Target, an ArsR family transcriptional regulator from Pseudobdellovibrionaceae: MLAELVGSKTTEKCLIYLAGQGEAYPLEISKTFGISNTQVIRTLNKLEQADILVGQEVGRLRMYSLNSRWILAKELKAMLDKVLMMMPLEEQEKYFMKRKRPRKKNKVI

Starting nanobody binder, numbered sequentially along the chain: QVQLVESGGGSVQAGGSLRLSCAASGYRLLFMVSGWFRQAPGKEREGVAALIAGRGITYYADSVKGRFTVSLDNAKNTVYLQMNSLKPEDTALYYCAAKEKWNNYSFSPENVDYWGQGTQVTVSA

The two are predicted to dock like this:
């Protein structure tokens, strides 16, 4: 359903993963869904060029997130949140329960 | 309409243990930053523990590190705070809190999206 709306399964998976994790490197998405890293990077770059995503250099890697300043950001997040809520629990855990990842050093608490 | 409902507060003697529970409805805690704040009379609300369940990452205030553990039961959509070796200084109103994971995991009173109503923890000497 969402893949047809957004034009590809890769675009759907990138957007869903970013909504559920907040931010990610391309390789995280590639490994999670079994999509080539090159295809994921191409998709994320297109979304960034459209201002839907923002990218940030973190060391040698580029971290992507949903652009909260994009004019339709809240509407997109709300749609993606409903897709996440519809996901069976076993898929939620399969795709979104990770051990750890390197993060920028913002104080959490 | 996300709602957070705490339980498990009460009175205990110093050295004792309590487990707080926070059941969420309306969204999945797996996709949020969640955790606990507390406020003692005359003090500012302070962060106690935070969990980014999708990353397996936890953070604790220095004053509780080693004594408190935050965890998620995803099937129950419930976050817990296990409090061991309690001290009178831990006496406070404890709040469950959650925020959406836009593009950072910062967890402070100013950027929390949803609060529970609070549960009292009292530790007597």
């Amino acid at each position: 359903m969402l893949a047809e709306l957004v034009g590809s399964k890769t675009t759907e998976k990138c957007l869903i993963y970013l909504a559920g994790q907040g931010e990610a490197y391309p390789l995280e998405i590639s490994k999670t869904f079994g999509i080539s890293n090159t295809q994921v990077i191409r998709t994320l770059n297109k979304l960034e060029q459209a201002d839907i995503l923002v990218g940030q250099e973190v060391g040698r890697l580029r971290m992507y997130s949903l652009n909260s300043r994009w004019i339709l950001a809240k509407e997109l997040k709300a749609m993606l949140d409903k897709v996440l809520m519809m996901m069976p629990l076993e898929e939620q855990e399969k795709y979104f329960m990770k051990r750890k990842r390197p993060r920028k050093k913002n104080k959490v608490i | 309409q996300v709602q957070l409902v705490e339980s498990g507060g009460g009175s205990v003697q110093a050295g004792g243990s309590l487990r707080l529970s926070c059941a969420a409805s309306g969204y999945r805690l797996l996709f949020m930053v969640s955790g606990w704040f507390r406020q003692a009379p005359g003090k500012e609300r302070e962060g106690v523990a935070a969990l980014i369940a999708g990353r397996g990452i936890t953070y604790y205030a220095d004053s509780v590190k080693g004594r408190f553990t935050v965890s998620l039961d995803n099937a129950k959509n419930t976050v817990y705070l296990q409090m061991n070796s309690l001290k009178p200084e831990d006496t406070a109103l404890y709040y469950c809190a959650a925020k959406e994971k836009w593009n950072n995991y910062s967890f402070s009173p100013e950027n929390v999206d949803y609060w529970g109503q609070g549960t009292q923890v009292t530790v007597s000497a």

All structures and changes in binding reported here were predicted, not measured.

## Variant 1: N103P, S106R, S108R

These CDR3 changes outperformed the starting design in silico. The new residues made only light contact: P103 with target S68, R106 with target V108 and R108 with target I109. Binder W102 gained a hydrogen bond to the target L66 backbone, while binder G54 lost one to target Q21. Proline may have steadied the loop beside W102, although no change was tested alone. All three were carried forward as the baseline.

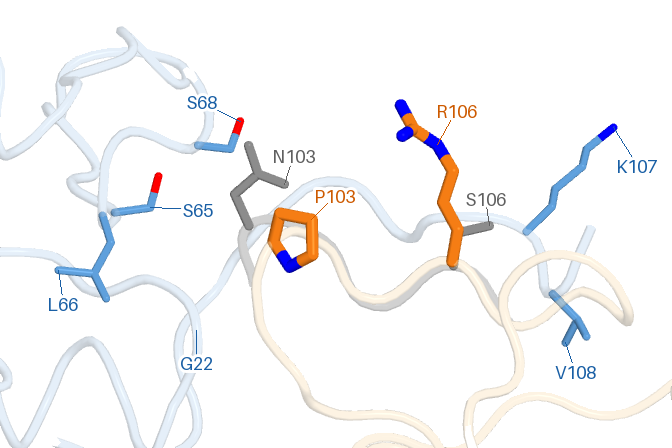
N103P and S106R near target L66, S68 and V108, with old side chains in gray, new ones in orange and target residues in blue. Throughout, dashed lines are the polar contacts of just the one model drawn; the text goes by what most predictions agree on, which may be fewer bonds.

## Variant 2: L30F, K101P, P103N

This combination underperformed the baseline by a wide margin in silico and yielded no reliable pose. In the baseline, CDR1 residue L30 packed against target Q92, F96 and M97, and CDR3 residue K101 hydrogen-bonded to target Q21 and the G20 backbone. Proline cannot donate such bonds, one possible cause. P103N restored the starting residue.

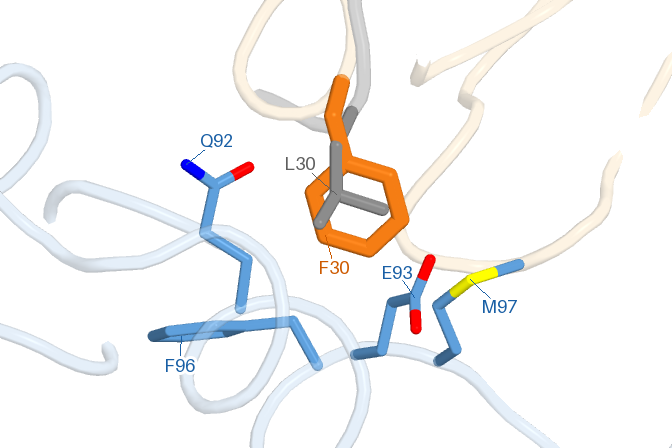
L30F beside target Q92, F96 and M97.

## Variant 3: G54R, K101S, F107L

The variant strongly underperformed in silico, and its placement was uncertain. G54, in CDR2, had formed backbone hydrogen bonds with target K98 and R99, a close approach that may leave little room for arginine. Serine shortened the side chain that had reached target G20 and Q21, and leucine replaced the CDR3 ring lying against target V108.

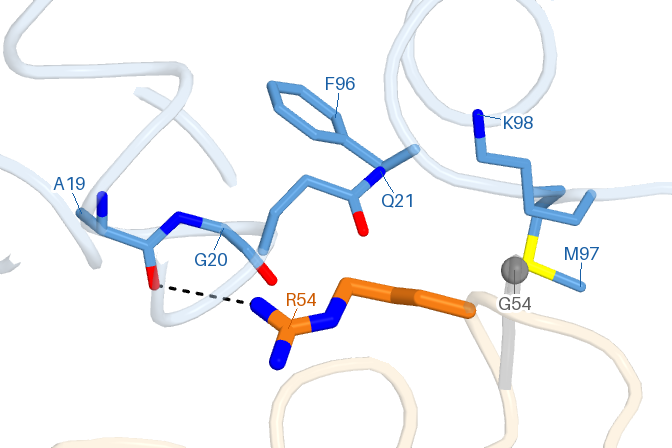
G54R near target Q21, F96 and K98.

## Variant 4: G54H, Y105V

With these changes, the binder underperformed sharply in silico and could not be positioned with confidence. Histidine again added bulk at binder position 54. In CDR3, Y105 had packed on target E23 and hydrogen-bonded to the target Q21 backbone, roles for which a short, nonpolar valine seems poorly suited.

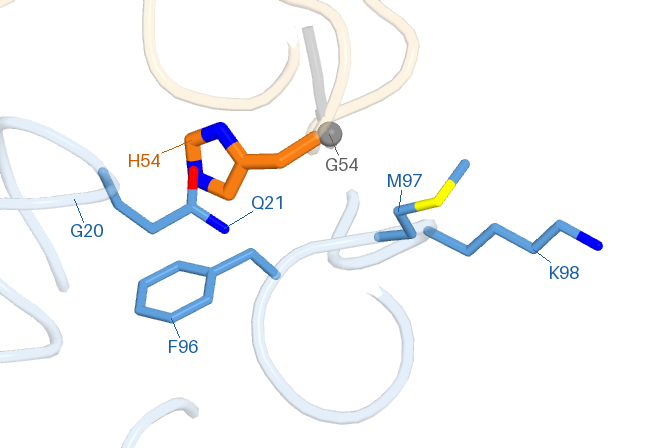
G54H overlaid on the baseline pose near target Q21, F96 and K98.

## Variant 5: F31P, Y59G, Y105P

Replacing these aromatic residues produced a variant that greatly underperformed in silico, without a dependable pose. F31 in CDR1 had packed against target G20, L84, Q92 and F96, Y59 in CDR2 against target V108, and Y105 against target E23. The changes removed much packing surface and may also have distorted the loops.

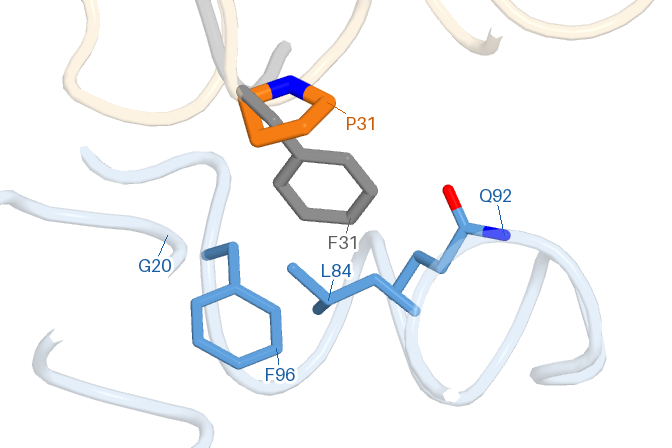
F31P among target G20, L84, Q92 and F96.

## Variant 6: G54R, R106S, R108S

Pairing G54R with a return to the starting serines left the binder far underperforming the baseline in silico. The pose shifted, with R54 packing on target Q21 in place of glycine's backbone bonds to target K98 and R99. Binder Y59 and F107 lost, respectively, packing and a backbone bond with target V108, and binder K101 lost its bond to target G20. Crowding by arginine could explain the shift, though the reversions may have contributed.

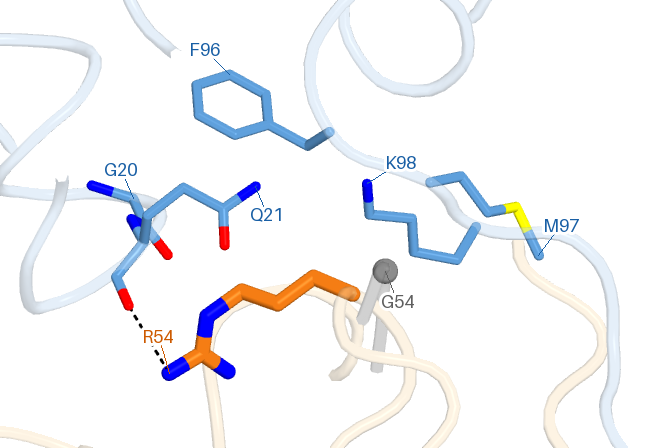
G54R beside target Q21, F96 and K98.

## Variant 7: Y59M, F107R

In silico, this pair underperformed severely, and no credible complex emerged. Both original rings had packed on V108 in the target's C-terminal tail, to which F107 also made a backbone hydrogen bond. Flexible methionine and charged arginine probably covered that valine less well, and the lysine-rich tail may have repelled the arginine.

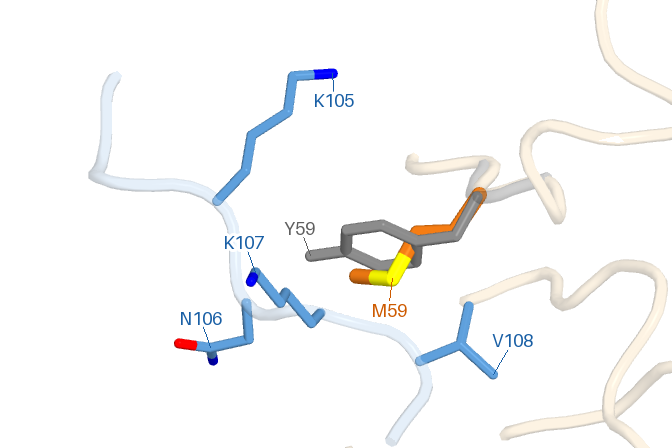
Y59M overlaid on the baseline pose near target N106, K107 and V108.

## Variant 8: Y27D, W102Y

The variant underperformed heavily in silico, with its binding mode unresolved. Y27, in CDR1, had hydrogen-bonded to target D81 and packed on target D81 and M85, so aspartate would put like charges together. W102 had bonded to the target L66 backbone and packed on target L66, S68, A73 and K77, a surface that tyrosine may cover less fully.

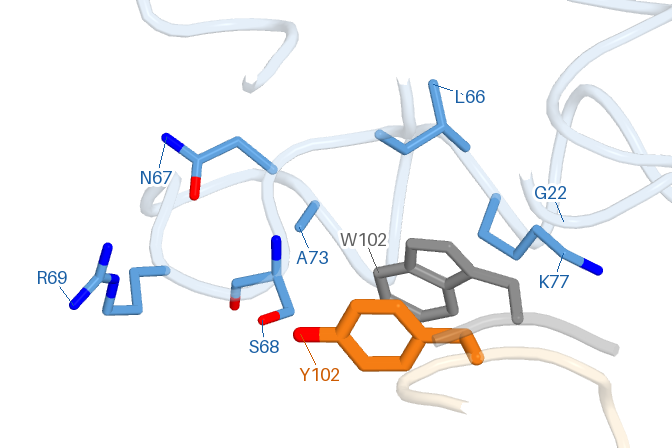
W102Y overlaid on the baseline pose near target L66, S68, A73 and K77.

## Variant 9: G26W, Y59H, W102F

These changes also underperformed by a large margin in silico. In CDR1, W26 merely brushed target M85, as glycine had. H59 packed on target V108 and I109, and binder G54 regained its bond to target Q21. F102 retained packing on target L66, S68 and K77 but lost A73 and the hydrogen bond to L66. Phenylalanine lacks tryptophan's ring NH and breadth, which plausibly contributed.

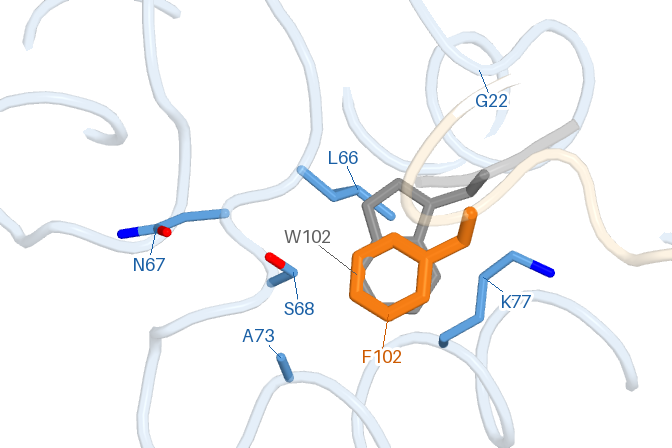
W102F among target L66, S68, A73 and K77.

## Variant 10: R28F, K101S

The double change substantially underperformed the baseline in silico. In CDR1, F28 packed on target L84, M87 and Q92, whereas arginine had rested on target M85. S101 made no steady contact, forfeiting the bonds to target G20 and Q21. Binder F31, N74 and W102 also lost contacts with target Q92, E93 and A73, respectively. The new hydrophobic packing apparently did not offset these losses.

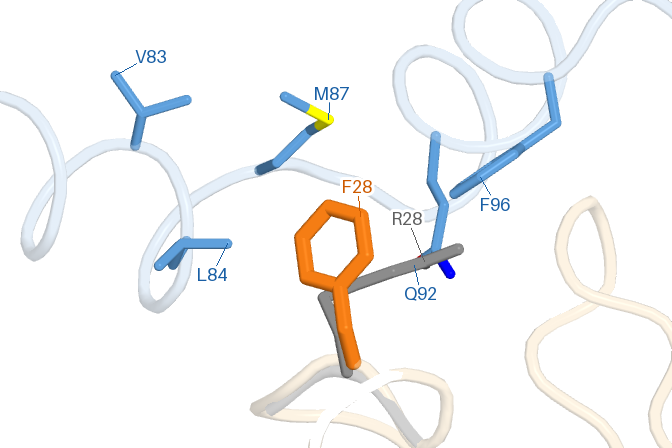
R28F near target L84, M87 and Q92, with the baseline binder laid onto the new pose.

## Variant 11: Y27W, G54E, R108Y

This set underperformed markedly in silico and gave no trustworthy pose. Tryptophan removed the hydroxyl available to bond with target D81, and glutamate added a side chain where G54 had approached the target backbone. R108 had only grazed target I109, so the other positions seemed likelier causes.

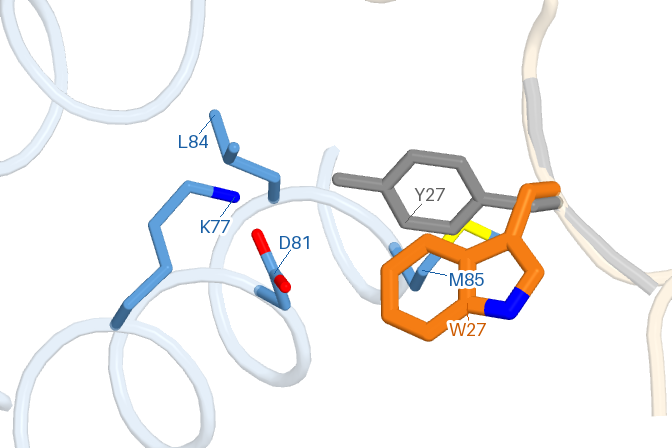
Y27W overlaid on the baseline pose near target K77, D81 and M85.

## Variant 12: F31L, Y59I

Exchanging these rings for aliphatic side chains gave a variant that underperformed in silico. L31 still packed on target L84 and F96 but no longer on G20 or Q92. I59 kept the contact with target V108, and binder L30 gained packing on target E93. Leucine appeared to fill only part of the space that phenylalanine had occupied.

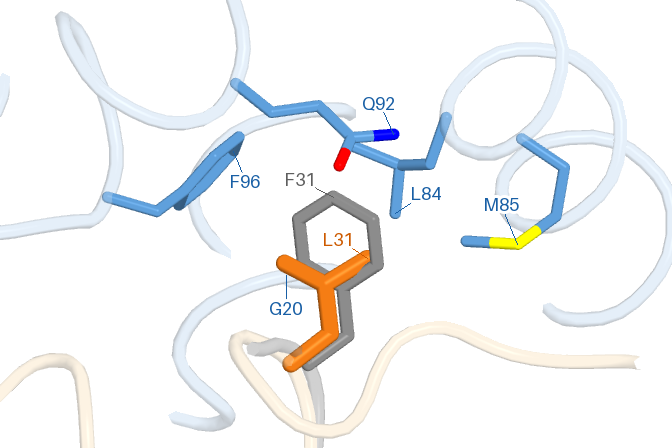
F31L among target G20, L84, Q92 and F96.

## Variant 13: G26S, R28V, L30I

The baseline outperformed this CDR1 variant in silico. S26 remained marginal, and I30 preserved leucine's packing partners, but V28 only skimmed target M85 and Q92. The unchanged binder Y27 lost its hydrogen bond and packing at target D81 and M85, while framework residue N74 gained a bond to target Q92. Y27 thus seemed to depend on its neighbors for positioning.

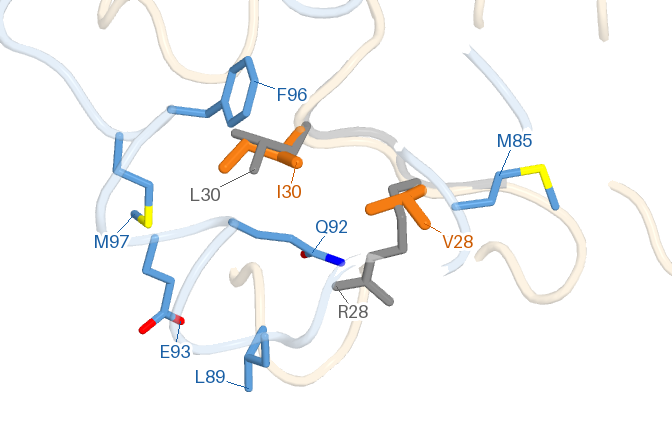
L30I and R28V near target M85, Q92, F96 and M97.

## Variant 14: A53P, E100P

This variant outperformed the baseline in silico. In CDR2, P53 lightly touched target F96 as well as Q21, which alanine had already grazed. In CDR3, E100 had formed a salt bridge with target K77 while lying close to the like-charged target D81. P100 gave up both and only brushed K77, and binder K101 lost its bond to target G20. Relief of repulsion or stiffer loops may have outweighed the lost bonds, though the changes were not separated. Both entered the baseline.

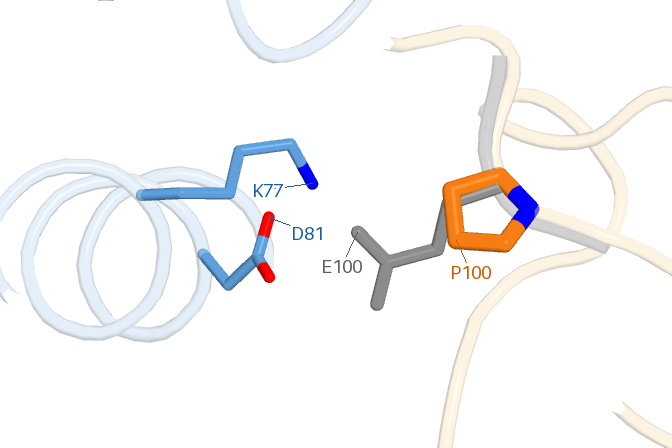
E100P beside target K77 and D81.

## Variant 15: L30F, I57F, P100L

Against the updated baseline, these changes underperformed considerably in silico. F30 kept the same packing partners, CDR2 position 57 switched from target N106 to K105, and L100 lost proline's light contact with target K77. Binder R28 lost its packing on target M85, while binder K101 recovered its bond to target G20. These modest differences did not explain so large a decline.

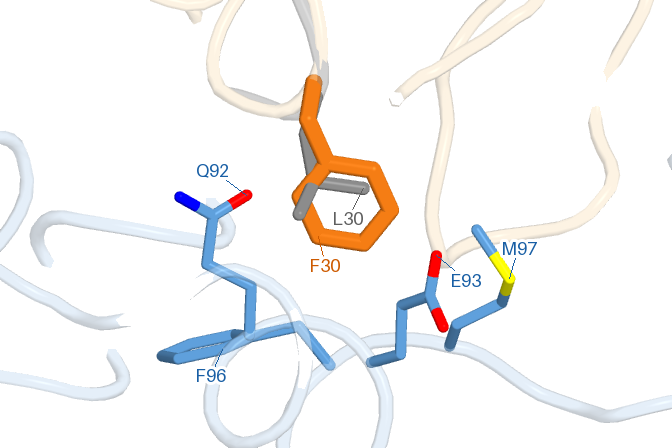
L30F against target Q92, F96 and M97.

## Variant 16: L30M, F31I, W102M

The resulting binder underperformed steeply in silico, and its pose was unreliable. The changes kept hydrophobic character but altered shape, both at the target's helical patch around F96 and at its strand residue L66. Methionine also lacked a donor to replace the hydrogen bond from W102. Hydrophobicity alone appeared insufficient.

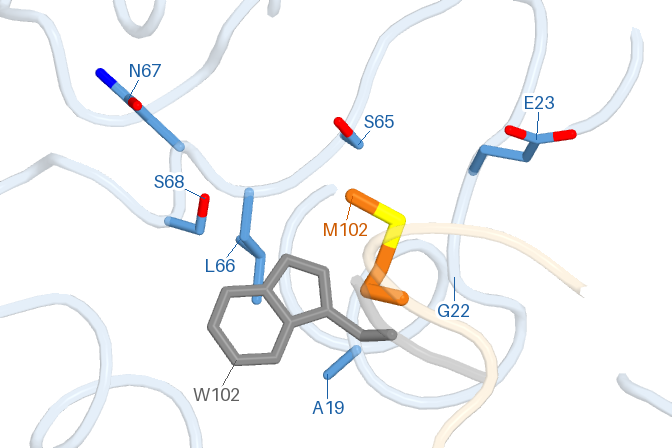
W102M overlaid on the baseline pose near target G22, L66 and S68.

## Variant 17: P100I, Y105H, R106L

These CDR3 changes underperformed by a wide margin in silico. I100 still grazed target K77, and H105 preserved tyrosine's contacts with target Q21 and E23. L106 lost a faint contact with target V108, while binder Y27 gained a bond to target K77. The contacts offered little explanation, although losing proline's rigidity, as in variant 15, was one possibility.

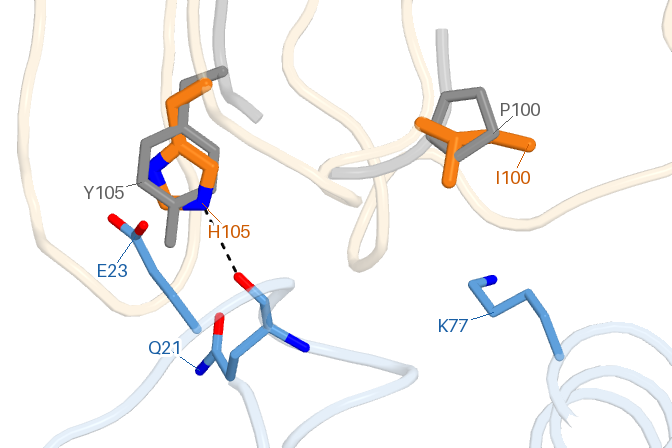
Y105H and P100I near target Q21, E23 and K77.

## Variant 18: F31G, G54I

This pair greatly underperformed in silico and left the complex poorly defined. Glycine removed the ring packed among target G20, L84, Q92 and F96. Isoleucine added branched bulk where G54 now lay lightly against target Q21, F96, M97, R99 and K100. A cavity, crowding or both could have been responsible.

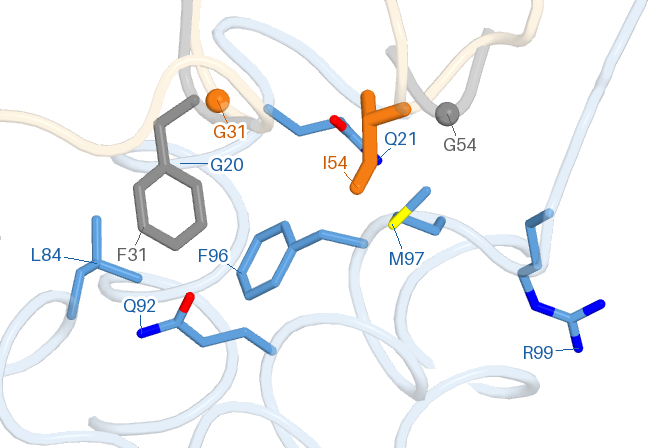
F31G and G54I overlaid on the baseline pose near target Q21, L84, Q92 and F96.

## Final design and target preferences

Variant 14 was the best design, carrying A53P, E100P, N103P, S106R and S108R. It far outperformed the starting nanobody in silico, with a confidently modelled interface.

Final sequence: QVQLVESGGGSVQAGGSLRLSCAASGYRLLFMVSGWFRQAPGKEREGVAALIPGRGITYYADSVKGRFTVSLDNAKNTVYLQMNSLKPEDTALYYCAAKPKWPNYRFRPENVDYWGQGTQVTVSA

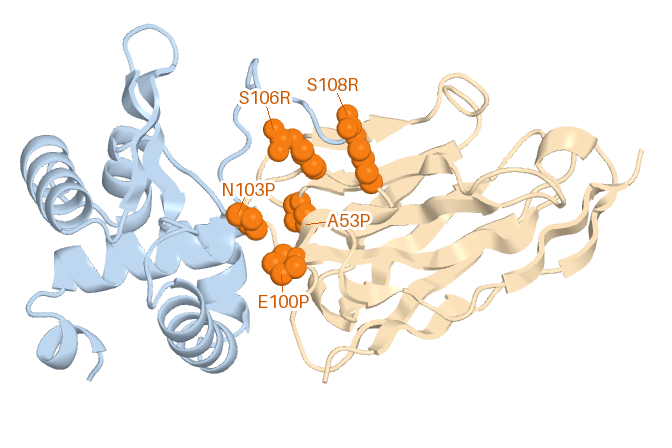
The final complex, with the target in pale blue, the binder in pale orange and side chains differing from the start as orange spheres.

Because changes were always combined, preferences at single positions remained inferences. In CDR1, the predictions favored L30 and an aromatic F31 against the target patch of L84, Q92, F96 and M97, with Y27 bonding to target D81 and the long R28 resting on target M85. In CDR3, they favored tryptophan at 102 for broad packing and a bond to the target L66 backbone, with K101 and Y105 as hydrogen-bonding partners for target Q21. Aromatic Y59 and F107 covered the target tail at V108 and I109. Binder R55 and N74, never varied, supplied a salt bridge to target E28 and a hydrogen bond to target E93, respectively.

The favored gains came at lightly contacting positions, in variants that placed proline at 53, 100 and 103 and arginine at 106 and 108. The predictions argued against bulky replacements for binder G54, smaller substitutes for the aromatic anchors, shortening of K101 and, more tentatively, acidic side chains near target D81.